# Substitutions in an antibody Fv against a Pseudoruegeria H-type lectin domain protein

The target, an H-type lectin domain protein from Pseudoruegeria: MKDEVIRTPFIQQLLHLSSSSAVISATDELFNHVDTGDYMWTGDGERRVEMNFIFKQPFLDVPVMSIALSGADADQSTNLRFNLSAENVTATGFTAVFLTWDNTHIARASVSWTAIGPIAQPGAGRTSKTKG

The starting antibody Fv: VH: EVQLQQSGPELVKPGASVKISCKTSGYTFTKGLMYWVKQSLGKSLEWIGGNSPYSGKTTYKQFFKGKATLTVDKSSSTAYMELRSLTSEDSAVYYCARFVYIDGRRSEFWGQGTSVTVSS VL: DIVMTQSQKFMSTSVGDRVSVTCKSSQNVYSALAWYQQKPGQSPKALIYSASIRYSGVPDHFTGSGSGTDFTLTISNVQSADLAEYFCQQRSSSSSTFGGGTKLEIK

Predicted complex (target, then binder):
């Protein structure tokens, strides 16, 4: 019997902006707590979900990060409260942090993040040697 | 019907440990948070901590860190609280409770309580 | 810890009356407040969460109100079955706390 669908969350897309810079981005569901009754949905007070990300290709230096809510399903009977941030940003990754508090109940949330920075091109050192 | 069935009364000596069980029936064990409360005779309720049977995430009140350990066993639909290094101040009735959603509506159910008496 | 104070430890009333049980917090708990009923010899029963929202199956003569630091549980048309102790609980911080309780006696 098939009990679950196997998928890779936050499939990262890489787009080269120039010979020396790129964008890496991903969008997916950060958490779903309504089906499990987990703490973002059934809990109270300060609560957080954290997820560590490793860039599919490391940057040469710390990238500029943007992270945003791309979807949310929340209890209509209480106020929506959250703070969403990219923390501990390095050339190799970062931590997404979703924080809520008080009587807020969040069933599920999706986020989109974007990293922009200097990146090595495949084969750049080999092809560049012959020309220069 | 949703029921939380707690283990029976405990009479223990100072310094010992006790492990209280809380079995869920009539509701999916992994859905909803559980938490534990202490009620000393003639006193108010004290929140001890809570856990998620699904994710295993556990939160403790600072005073109870090191005193209480919360665990779950999904296969038996049972949550546990172990109290260690017991003193007479640990004598109380201990409750488990959990949030429950029935037909999209939030309810909260409590176990019947487990009396722990620490006597020298 | 956030201290929850129920200044009235005992209240006497008659069937059909309206009573108000009060609860004050030592700091802002927004609307993250719950009310419980505990009848003699029984475990607590949850009545209200988020200051004013009744749990499923709770009679509508129980009404919660307030926000911030001052909260009230109102019992309209008191019935003999309402003989119990009532506790408030803040759920604003990660370390929840309860009030000392208010025992309601029916004349």
């Amino acid at each position: 019997m098939k009990d679950e669908v196997i998928r890779t969350p936050f499939i990262q897309q890489l787009l080269h902006l120039s010979s020396s810079s790129a964008v890496i981005s991903a969008t997916d569901e950060l958490f779903n707590h309504v089906d499990t009754g987990d703490y973002m949905w059934t809990g109270d007070g300060e609560r957080r979900v954290e997820m560590n990300f490793i860039f599919k290709q490391p940057f040469l230096d710390v990238p500029v990060m943007s992270i945003a809510l791309s979807g949310a399903d929340a209890d209509q009977s209480t106020n929506l409260r959250f703070n969403l941030s990219a923390e501990n940003v390095t050339a190799t990754g970062f931590t997404a942090v979703f924080l809520t508090w008080d009587n807020t109940h969040i069933a599920r949330a999706s986020v989109s993040w974007t990293a922009i920075g200097p990146i090595a091109q495949p084969g750049a050192g080999r092809t560049s040697k012959t020309k220069g | 019907e949703v029921q939380l069935q707690q283990s029976g009364p405990e009479l223990v000596k100072p310094g010992a440990s006790v492990k209280i069980s809380c079995k869920t029936s009539g509701y999916t064990f992994t859905k909803g948070l559980m938490y534990w409360v202490k009620q000393s005779l003639g006193k108010s309720l004290e929140w001890i901590g809570g856990n998620s049977p699904y994710s295993g995430k556990t939160t403790y009140k600072q005073f109870f860190k090191g005193k209480a350990t919360l665990t779950v066993d999904k296969s038996s639909s049972t949550a546990y609280m172990e109290l260690r290094s017991l003193t007479s101040e640990d004598s109380a009735v201990y409750y488990c409770a959990r949030f429950v959603y029935i037909d999209g509506r939030r309810s909260e159910f409590w176990g019947q309580g487990t009396s722990v008496t620490v006597s020298s | 810890d956030i201290v929850m104070t129920q200044s009235q430890k005992f209240m006497s009333t008659s069937v059909g009356d309206r009573v108000s049980v009060t609860c004050k917090s030592s700091q802002n708990v927004y609307s993250a407040l719950a009310w419980y009923q505990q009848k003699p010899g029984q475990s607590p029963k949850a009545l209200i969460y988020s200051a004013s929202i009744r749990y499923s199956g709770v009679p509508d003569h129980f009404t919660g109100s307030g926000s911030g630091t001052d909260f009230t549980l109102t019992i309209s048309n008191v019935q003999s079955a309402d003989l119990a102790e009532y506790f408030c609980q803040q759920r604003s911080s990660s370390s929840s706390t309860f009030g000392g309780g208010t025992k309601l006696e029916i004349k």

Residues are numbered sequentially along each chain, not by an antibody scheme. The structures described here, like every gain, loss or lack of change in binding, are computational estimates rather than measurements.

The site was mostly loops and rich in aspartate. Heavy-chain CDR-H1 and CDR-H2 lay along target Thr36, Gly37, Asp38 and Tyr39, while CDR-H3 reached target Trp41, Thr42, Asp44 and His105. The light chain met target Asp44 and Gly45 through CDR-L3, and target Asp102 and Asn103 through its other two loops. Each round altered the best design so far, called the template.

## Round 1: heavy-chain Gly32Leu

Heavy-chain Gly32, in CDR-H1, made a main-chain hydrogen bond with the backbone of target Gly37. With leucine there, predicted binding was weaker, and the template was kept. The variant could not be placed reliably on the target. Glycine permits close approaches and unusual backbone angles, so leucine may have crowded or distorted the loop.

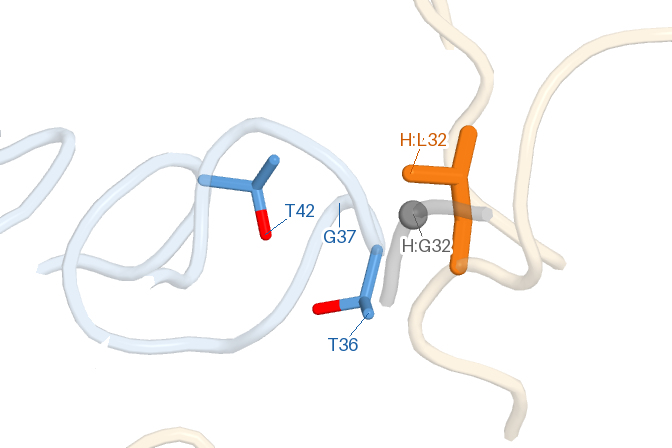
Heavy-chain Gly32Leu beside target Thr36, Gly37 and Thr42, with the old residue in gray, the new side chain in orange and target residues in blue. Throughout, dashed lines are the polar contacts of just the one model drawn; a bond that most other predictions lack is treated as absent in the text.

## Round 2: heavy-chain Ser55His

Histidine replaced heavy-chain Ser55 of CDR-H2, which hydrogen-bonded to target Asp38. The variant was a poorer predicted binder and was dropped. Its binding geometry was uncertain, but an imidazole ring probably could not meet the carboxylate from the space that suited a small hydroxyl.

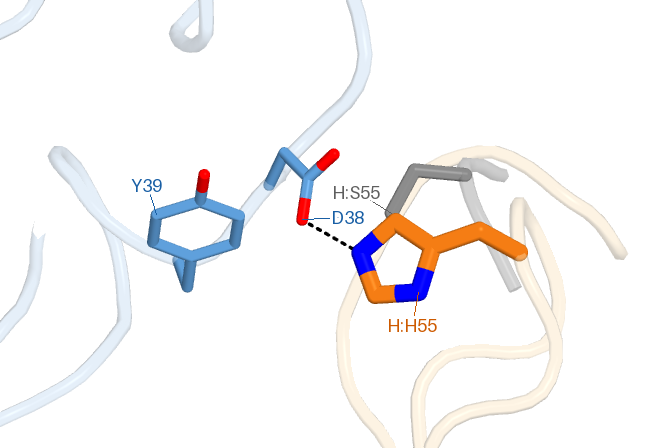
Heavy-chain Ser55His with target Asp38 and Tyr39.

## Round 3: heavy-chain Arg106Lys + light-chain Arg91Lys

Heavy-chain Arg106 in CDR-H3 and light-chain Arg91 in CDR-L3 both formed salt bridges with target Asp44. The former also hydrogen-bonded to target His105, and the latter, backbone to backbone, to target Gly45. The double lysine variant was predicted to bind worse, so both arginines stayed. No dependable model of the complex emerged. Since charge was conserved, the reach or hydrogen-bonding pattern of arginine likely mattered at one or both positions.

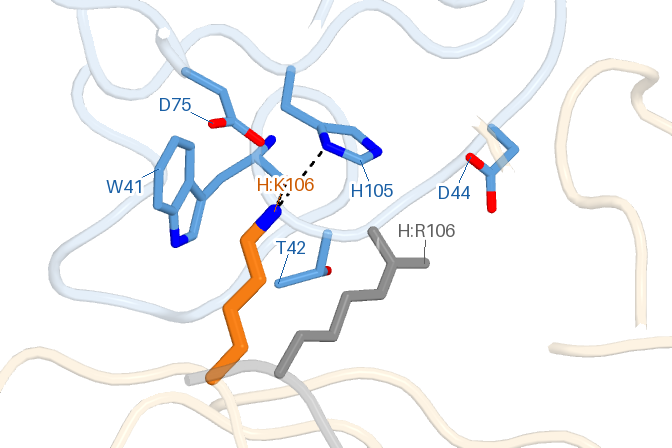
Heavy-chain Arg106Lys among target Trp41, Thr42, Asp44, Asp75 and His105.

## Round 4: heavy-chain Leu33Pro + Arg106Asn

Heavy-chain Leu33, in CDR-H1, rested against target Tyr39 and Thr42, while heavy-chain Arg106 engaged target Asp44 and His105. Changing them to proline and asparagine was predicted to weaken binding, and neither change was retained. The new contacts could not be assigned. Proline may have bent CDR-H1, and asparagine lacks arginine's length and charge, but the two effects were not separated.

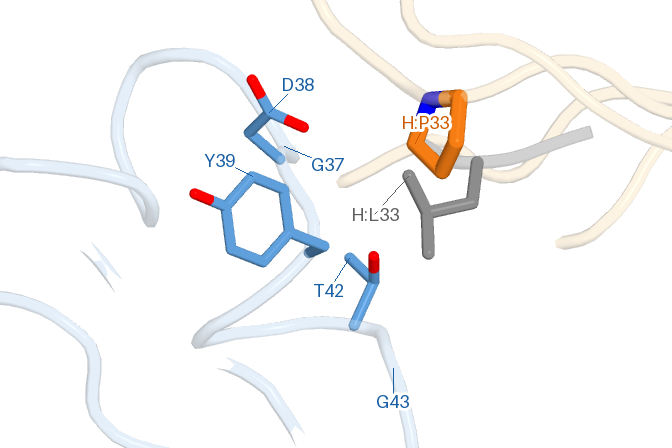
Heavy-chain Leu33Pro near target Gly37, Asp38, Tyr39 and Thr42.

## Round 5: heavy-chain Arg106Pro + light-chain Tyr30Ser

Proline replaced heavy-chain Arg106, the partner of target Asp44 and His105, and serine replaced light-chain Tyr30 of CDR-L1, which leaned on target Asp102. Predicted binding was weaker, leaving the template unchanged. The variant had no trustworthy bound orientation. Removing a positive charge while constraining CDR-H3 was a plausible cause, although loss of the tyrosine ring could have contributed.

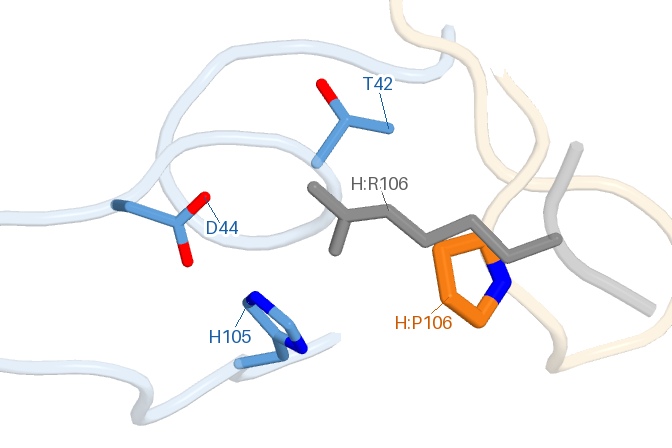
Heavy-chain Arg106Pro, superimposed on the template's pose, with target Thr42, Asp44 and His105.

## Round 6: heavy-chain Lys57Tyr

Heavy-chain Lys57, in CDR-H2, lay against target Tyr39. With tyrosine in its place, the Fv was predicted to bind far better, and it became the template.

The new ring also contacted target Tyr39. Across the interface, light-chain Ser31 gained a hydrogen bond to target Asn103, and light-chain Ser94 gained one to the backbone of target Glu46. A rigid aromatic ring probably offered the target tyrosine a better surface than flexible lysine had, and the distant gains suggested a small resettling of the whole Fv.

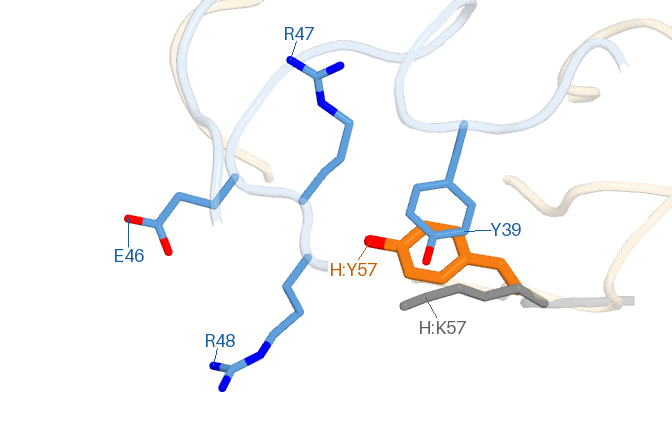
Heavy-chain Lys57Tyr with target Tyr39, Glu46, Arg47 and Arg48.

## Round 7: heavy-chain Val100Glu

Heavy-chain Val100, in CDR-H3, had no consistent contact with the target. Glutamate there made predicted binding much weaker, and the template stood. The new side chain found no steady partner either, and the bond from light-chain Ser31 to target Asn103 disappeared. Direct contacts did not explain so large a loss; added negative charge near an acidic site, or a shift in the loop, might have caused it.

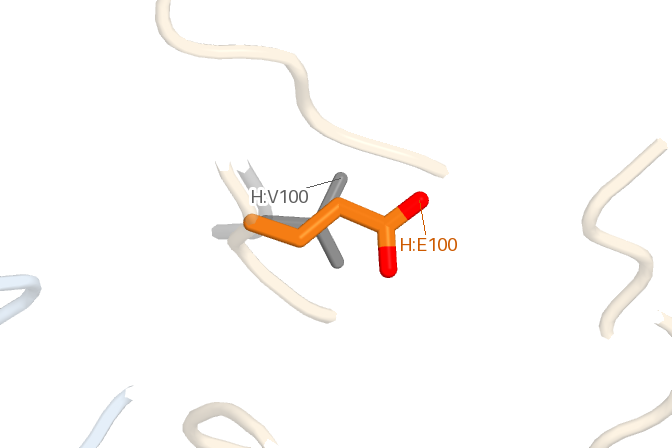
Heavy-chain Val100Glu, with no target residue near enough to be drawn.

## Round 8: heavy-chain Tyr101Val + Arg106Tyr

In this template's CDR-H3, heavy-chain Tyr101 covered target Trp41 and Thr42, and heavy-chain Arg106 bonded to the Thr42 backbone while pairing with target Asp44. Substituting valine and tyrosine, respectively, gave a far poorer predicted binder, which was discarded. How it would sit on the target was unclear. The smaller packing surface at 101, the lost charge at 106, or both could have been responsible.

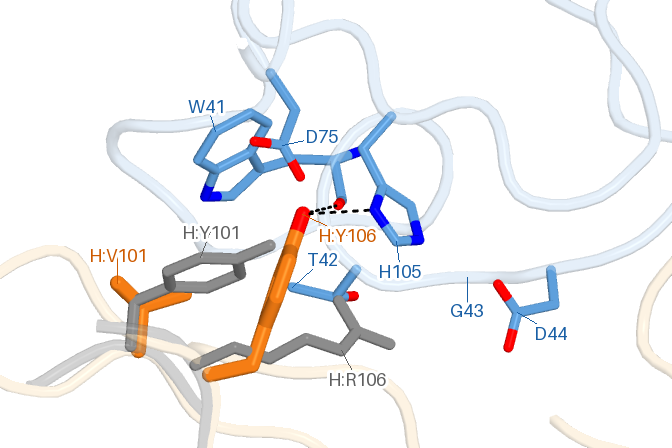
Heavy-chain Tyr101Val + Arg106Tyr near target Trp41, Thr42, Asp44, Asp75 and His105.

## Round 9: heavy-chain Phe99Lys + Val100Glu

Heavy-chain Phe99, in CDR-H3, sat against target Thr42, while its neighbor Val100 had no regular target partner. Lysine and glutamate at these positions were together predicted to strengthen binding, and both joined Tyr57 in the template.

Heavy-chain Lys99 formed a salt bridge with target Asp44, whereas Glu100 only grazed target Thr42. Heavy-chain Leu33, Tyr101 and Arg106 gained packing against target Asp38, Val34 and Trp41, respectively, though heavy-chain Gly32 lost its bond to target Gly37. The lysine more than offset the penalty that glutamate carried alone, perhaps by restoring the loop's net charge and placing a cation beside the aspartate. Lys99 was never tried with Val100, so whether the glutamate helped remained unknown.

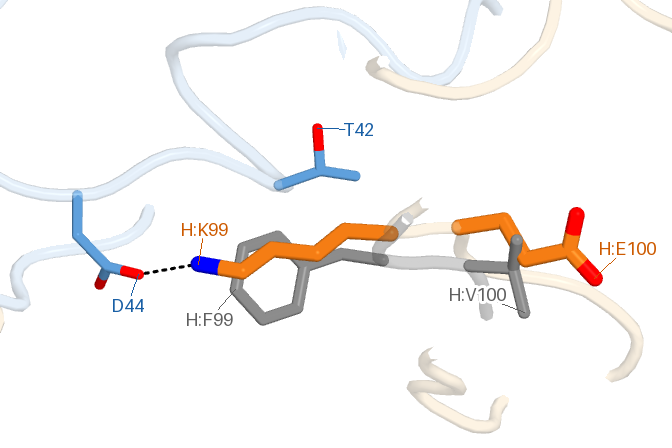
Heavy-chain Phe99Lys + Val100Glu with target Thr42 and Asp44.

## Round 10: light-chain Ile53Leu + Ser93Asn

Light-chain Ile53 in CDR-L2 just brushed target Ser77, as light-chain Ser93 in CDR-L3 did target Gly45. The variant carrying leucine and asparagine was predicted to bind worse and was set aside.

Both contacts remained marginal. Light-chain Ser94 lost its bond to target Glu46, while heavy-chain Tyr57 gained one to the backbone of target Arg48 and light-chain Arg91 recovered a salt bridge with target Asp44 that the template by then lacked. This mixed exchange did not readily account for the result.

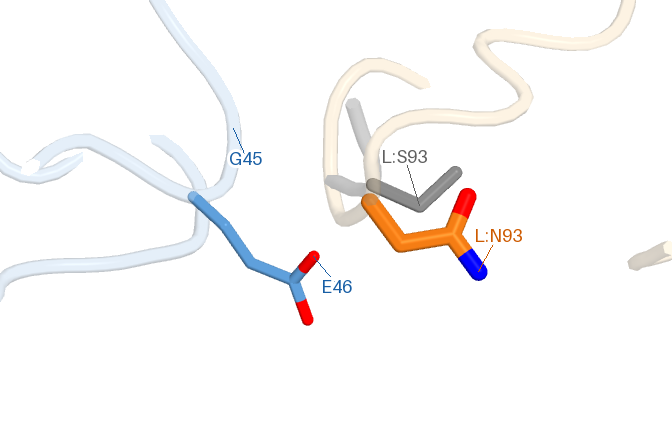
Light-chain Ser93Asn beside target Gly45 and Glu46.

## Round 11: heavy-chain Ser55Pro + light-chain Ile53Glu

Proline replaced heavy-chain Ser55, which hydrogen-bonded to target Asp38, and glutamate replaced light-chain Ile53, at the fringe of target Ser77. Predicted binding was far weaker, and the template was retained. No convincing bound arrangement was found. Proline removed the hydroxyl and may have strained CDR-H2, while glutamate brought negative charge toward an acidic surface; either could have dominated.

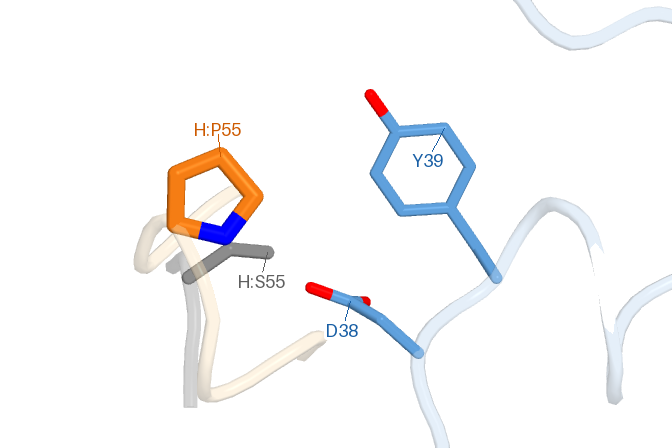
Heavy-chain Ser55Pro, overlaid on the template's pose, with target Asp38 and Tyr39.

## Round 12: heavy-chain Tyr57Glu + Lys99Phe

Heavy-chain Tyr57, lying against target Tyr39, became glutamate, and heavy-chain Lys99, paired with target Asp44, reverted to phenylalanine. The pair was predicted to weaken binding greatly and was not adopted. The model was too uncertain to show contacts. Still, the variant lacked the ring at 57 and recreated the Phe99 and Glu100 combination of round 7, so both changes were plausible liabilities.

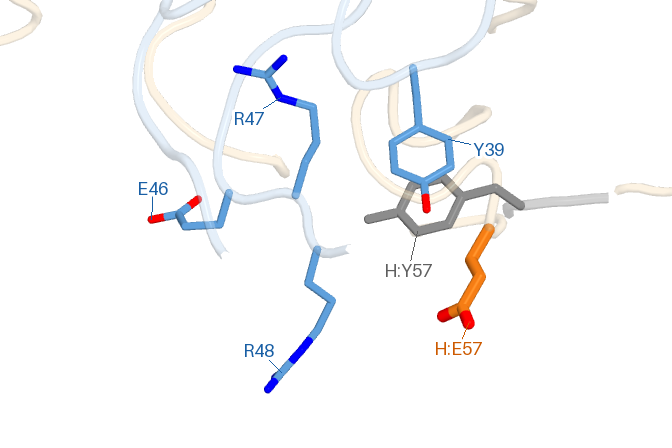
Heavy-chain Tyr57Glu, placed on the template's pose, with target Tyr39, Glu46, Arg47 and Arg48.

## Round 13: light-chain Ser50Asn

Light-chain Ser50, in CDR-L2, hydrogen-bonded to target Asn103. Asparagine left predicted binding about the same, so serine stayed. The amide preserved that bond and added contact with target Thr78. Either small polar residue apparently sufficed, and the extra contact brought no evident benefit.

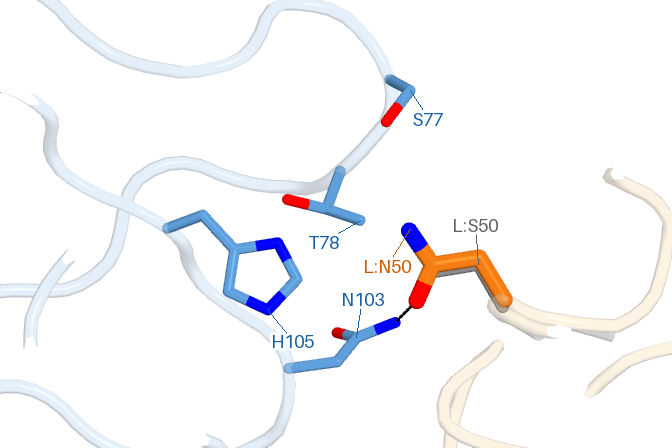
Light-chain Ser50Asn with target Ser77, Thr78, Asn103 and His105.

## Round 14: heavy-chain Tyr101Trp

Heavy-chain Tyr101 now nestled against target Val34 and Trp41. The tryptophan variant was predicted to bind about as well and did not displace the template. The indole touched the same residues, suggesting that tyrosine already covered the useful nonpolar surface.

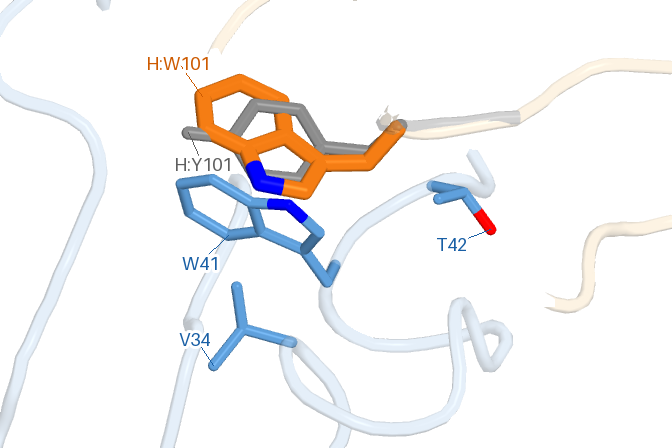
Heavy-chain Tyr101Trp beside target Val34, Trp41 and Thr42.

## Round 15: light-chain Tyr30Gln

Glutamine replaced light-chain Tyr30, which rested on target Asp102. Predicted binding was essentially unchanged, and the template kept its tyrosine. Glutamine lay against the same aspartate, so this contact seemed not to require an aromatic ring.

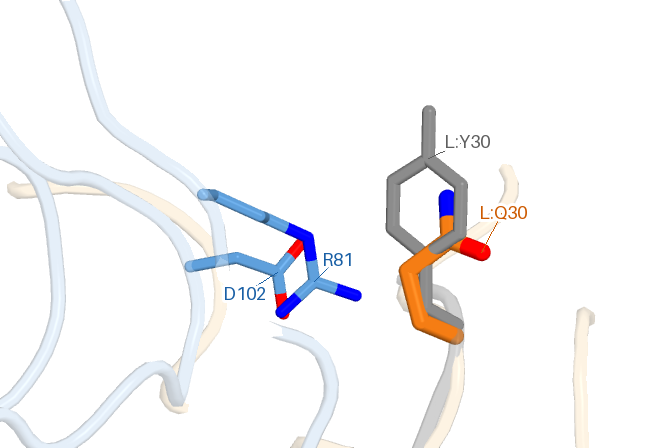
Light-chain Tyr30Gln with target Arg81 and Asp102.

## Heavy-chain Lys57Tyr + Phe99Lys + Val100Glu

The best design overall came from round 9. It carried these three substitutions, had a confidently modelled interface and was a far better predicted binder than the starting Fv.

Its sequence: VH: EVQLQQSGPELVKPGASVKISCKTSGYTFTKGLMYWVKQSLGKSLEWIGGNSPYSGYTTYKQFFKGKATLTVDKSSSTAYMELRSLTSEDSAVYYCARKEYIDGRRSEFWGQGTSVTVSS VL: DIVMTQSQKFMSTSVGDRVSVTCKSSQNVYSALAWYQQKPGQSPKALIYSASIRYSGVPDHFTGSGSGTDFTLTISNVQSADLAEYFCQQRSSSSSTFGGGTKLEIK

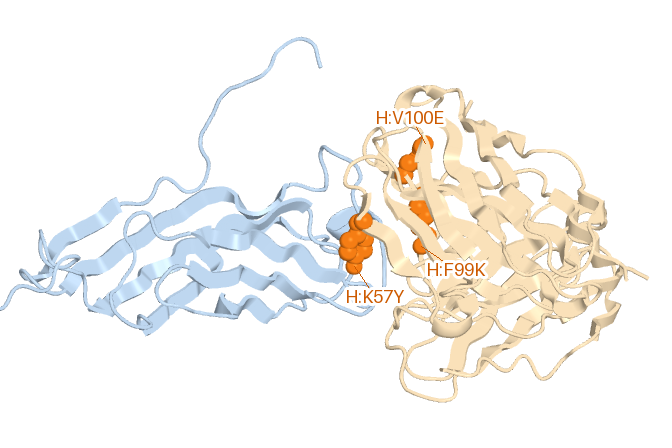
The whole final complex, with the target in pale blue, the Fv in pale orange and the side chains of heavy-chain Lys57Tyr + Phe99Lys + Val100Glu as orange spheres.

## What this target wants from a binder

The predictions favored aromatic side chains against the target's aromatics, and positive charge or hydrogen-bond donors against its aspartates. The clearest case was tyrosine at heavy-chain 57, facing target Tyr39. In CDR-H3 they favored lysine at 99 for target Asp44, at least alongside heavy-chain Glu100, and accepted tyrosine or tryptophan at 101 over target Val34 and Trp41. Heavy-chain Arg106, which ended up paired with target Asp75 and touching target Trp41 and His105, looked worth keeping, although it was only ever replaced together with another residue.

Small residues were preferred at heavy-chain 32 and 55, the latter joining heavy-chain Ser52 in offering hydroxyls to target Asp38. On the light chain, Ser31, Ser50, Ser92 and Ser94 supplied hydrogen bonds around target Asp102, Asn103 and Glu46, with room for asparagine at 50 and glutamine at nearby 30.

The predictions argued against bulk at heavy-chain 32 or 55, and against glutamate at heavy-chain 100 without the neighboring lysine. More tentatively, because the evidence came from paired substitutions, they disfavored proline in the contacting loops and further acidic residues facing this already acidic site.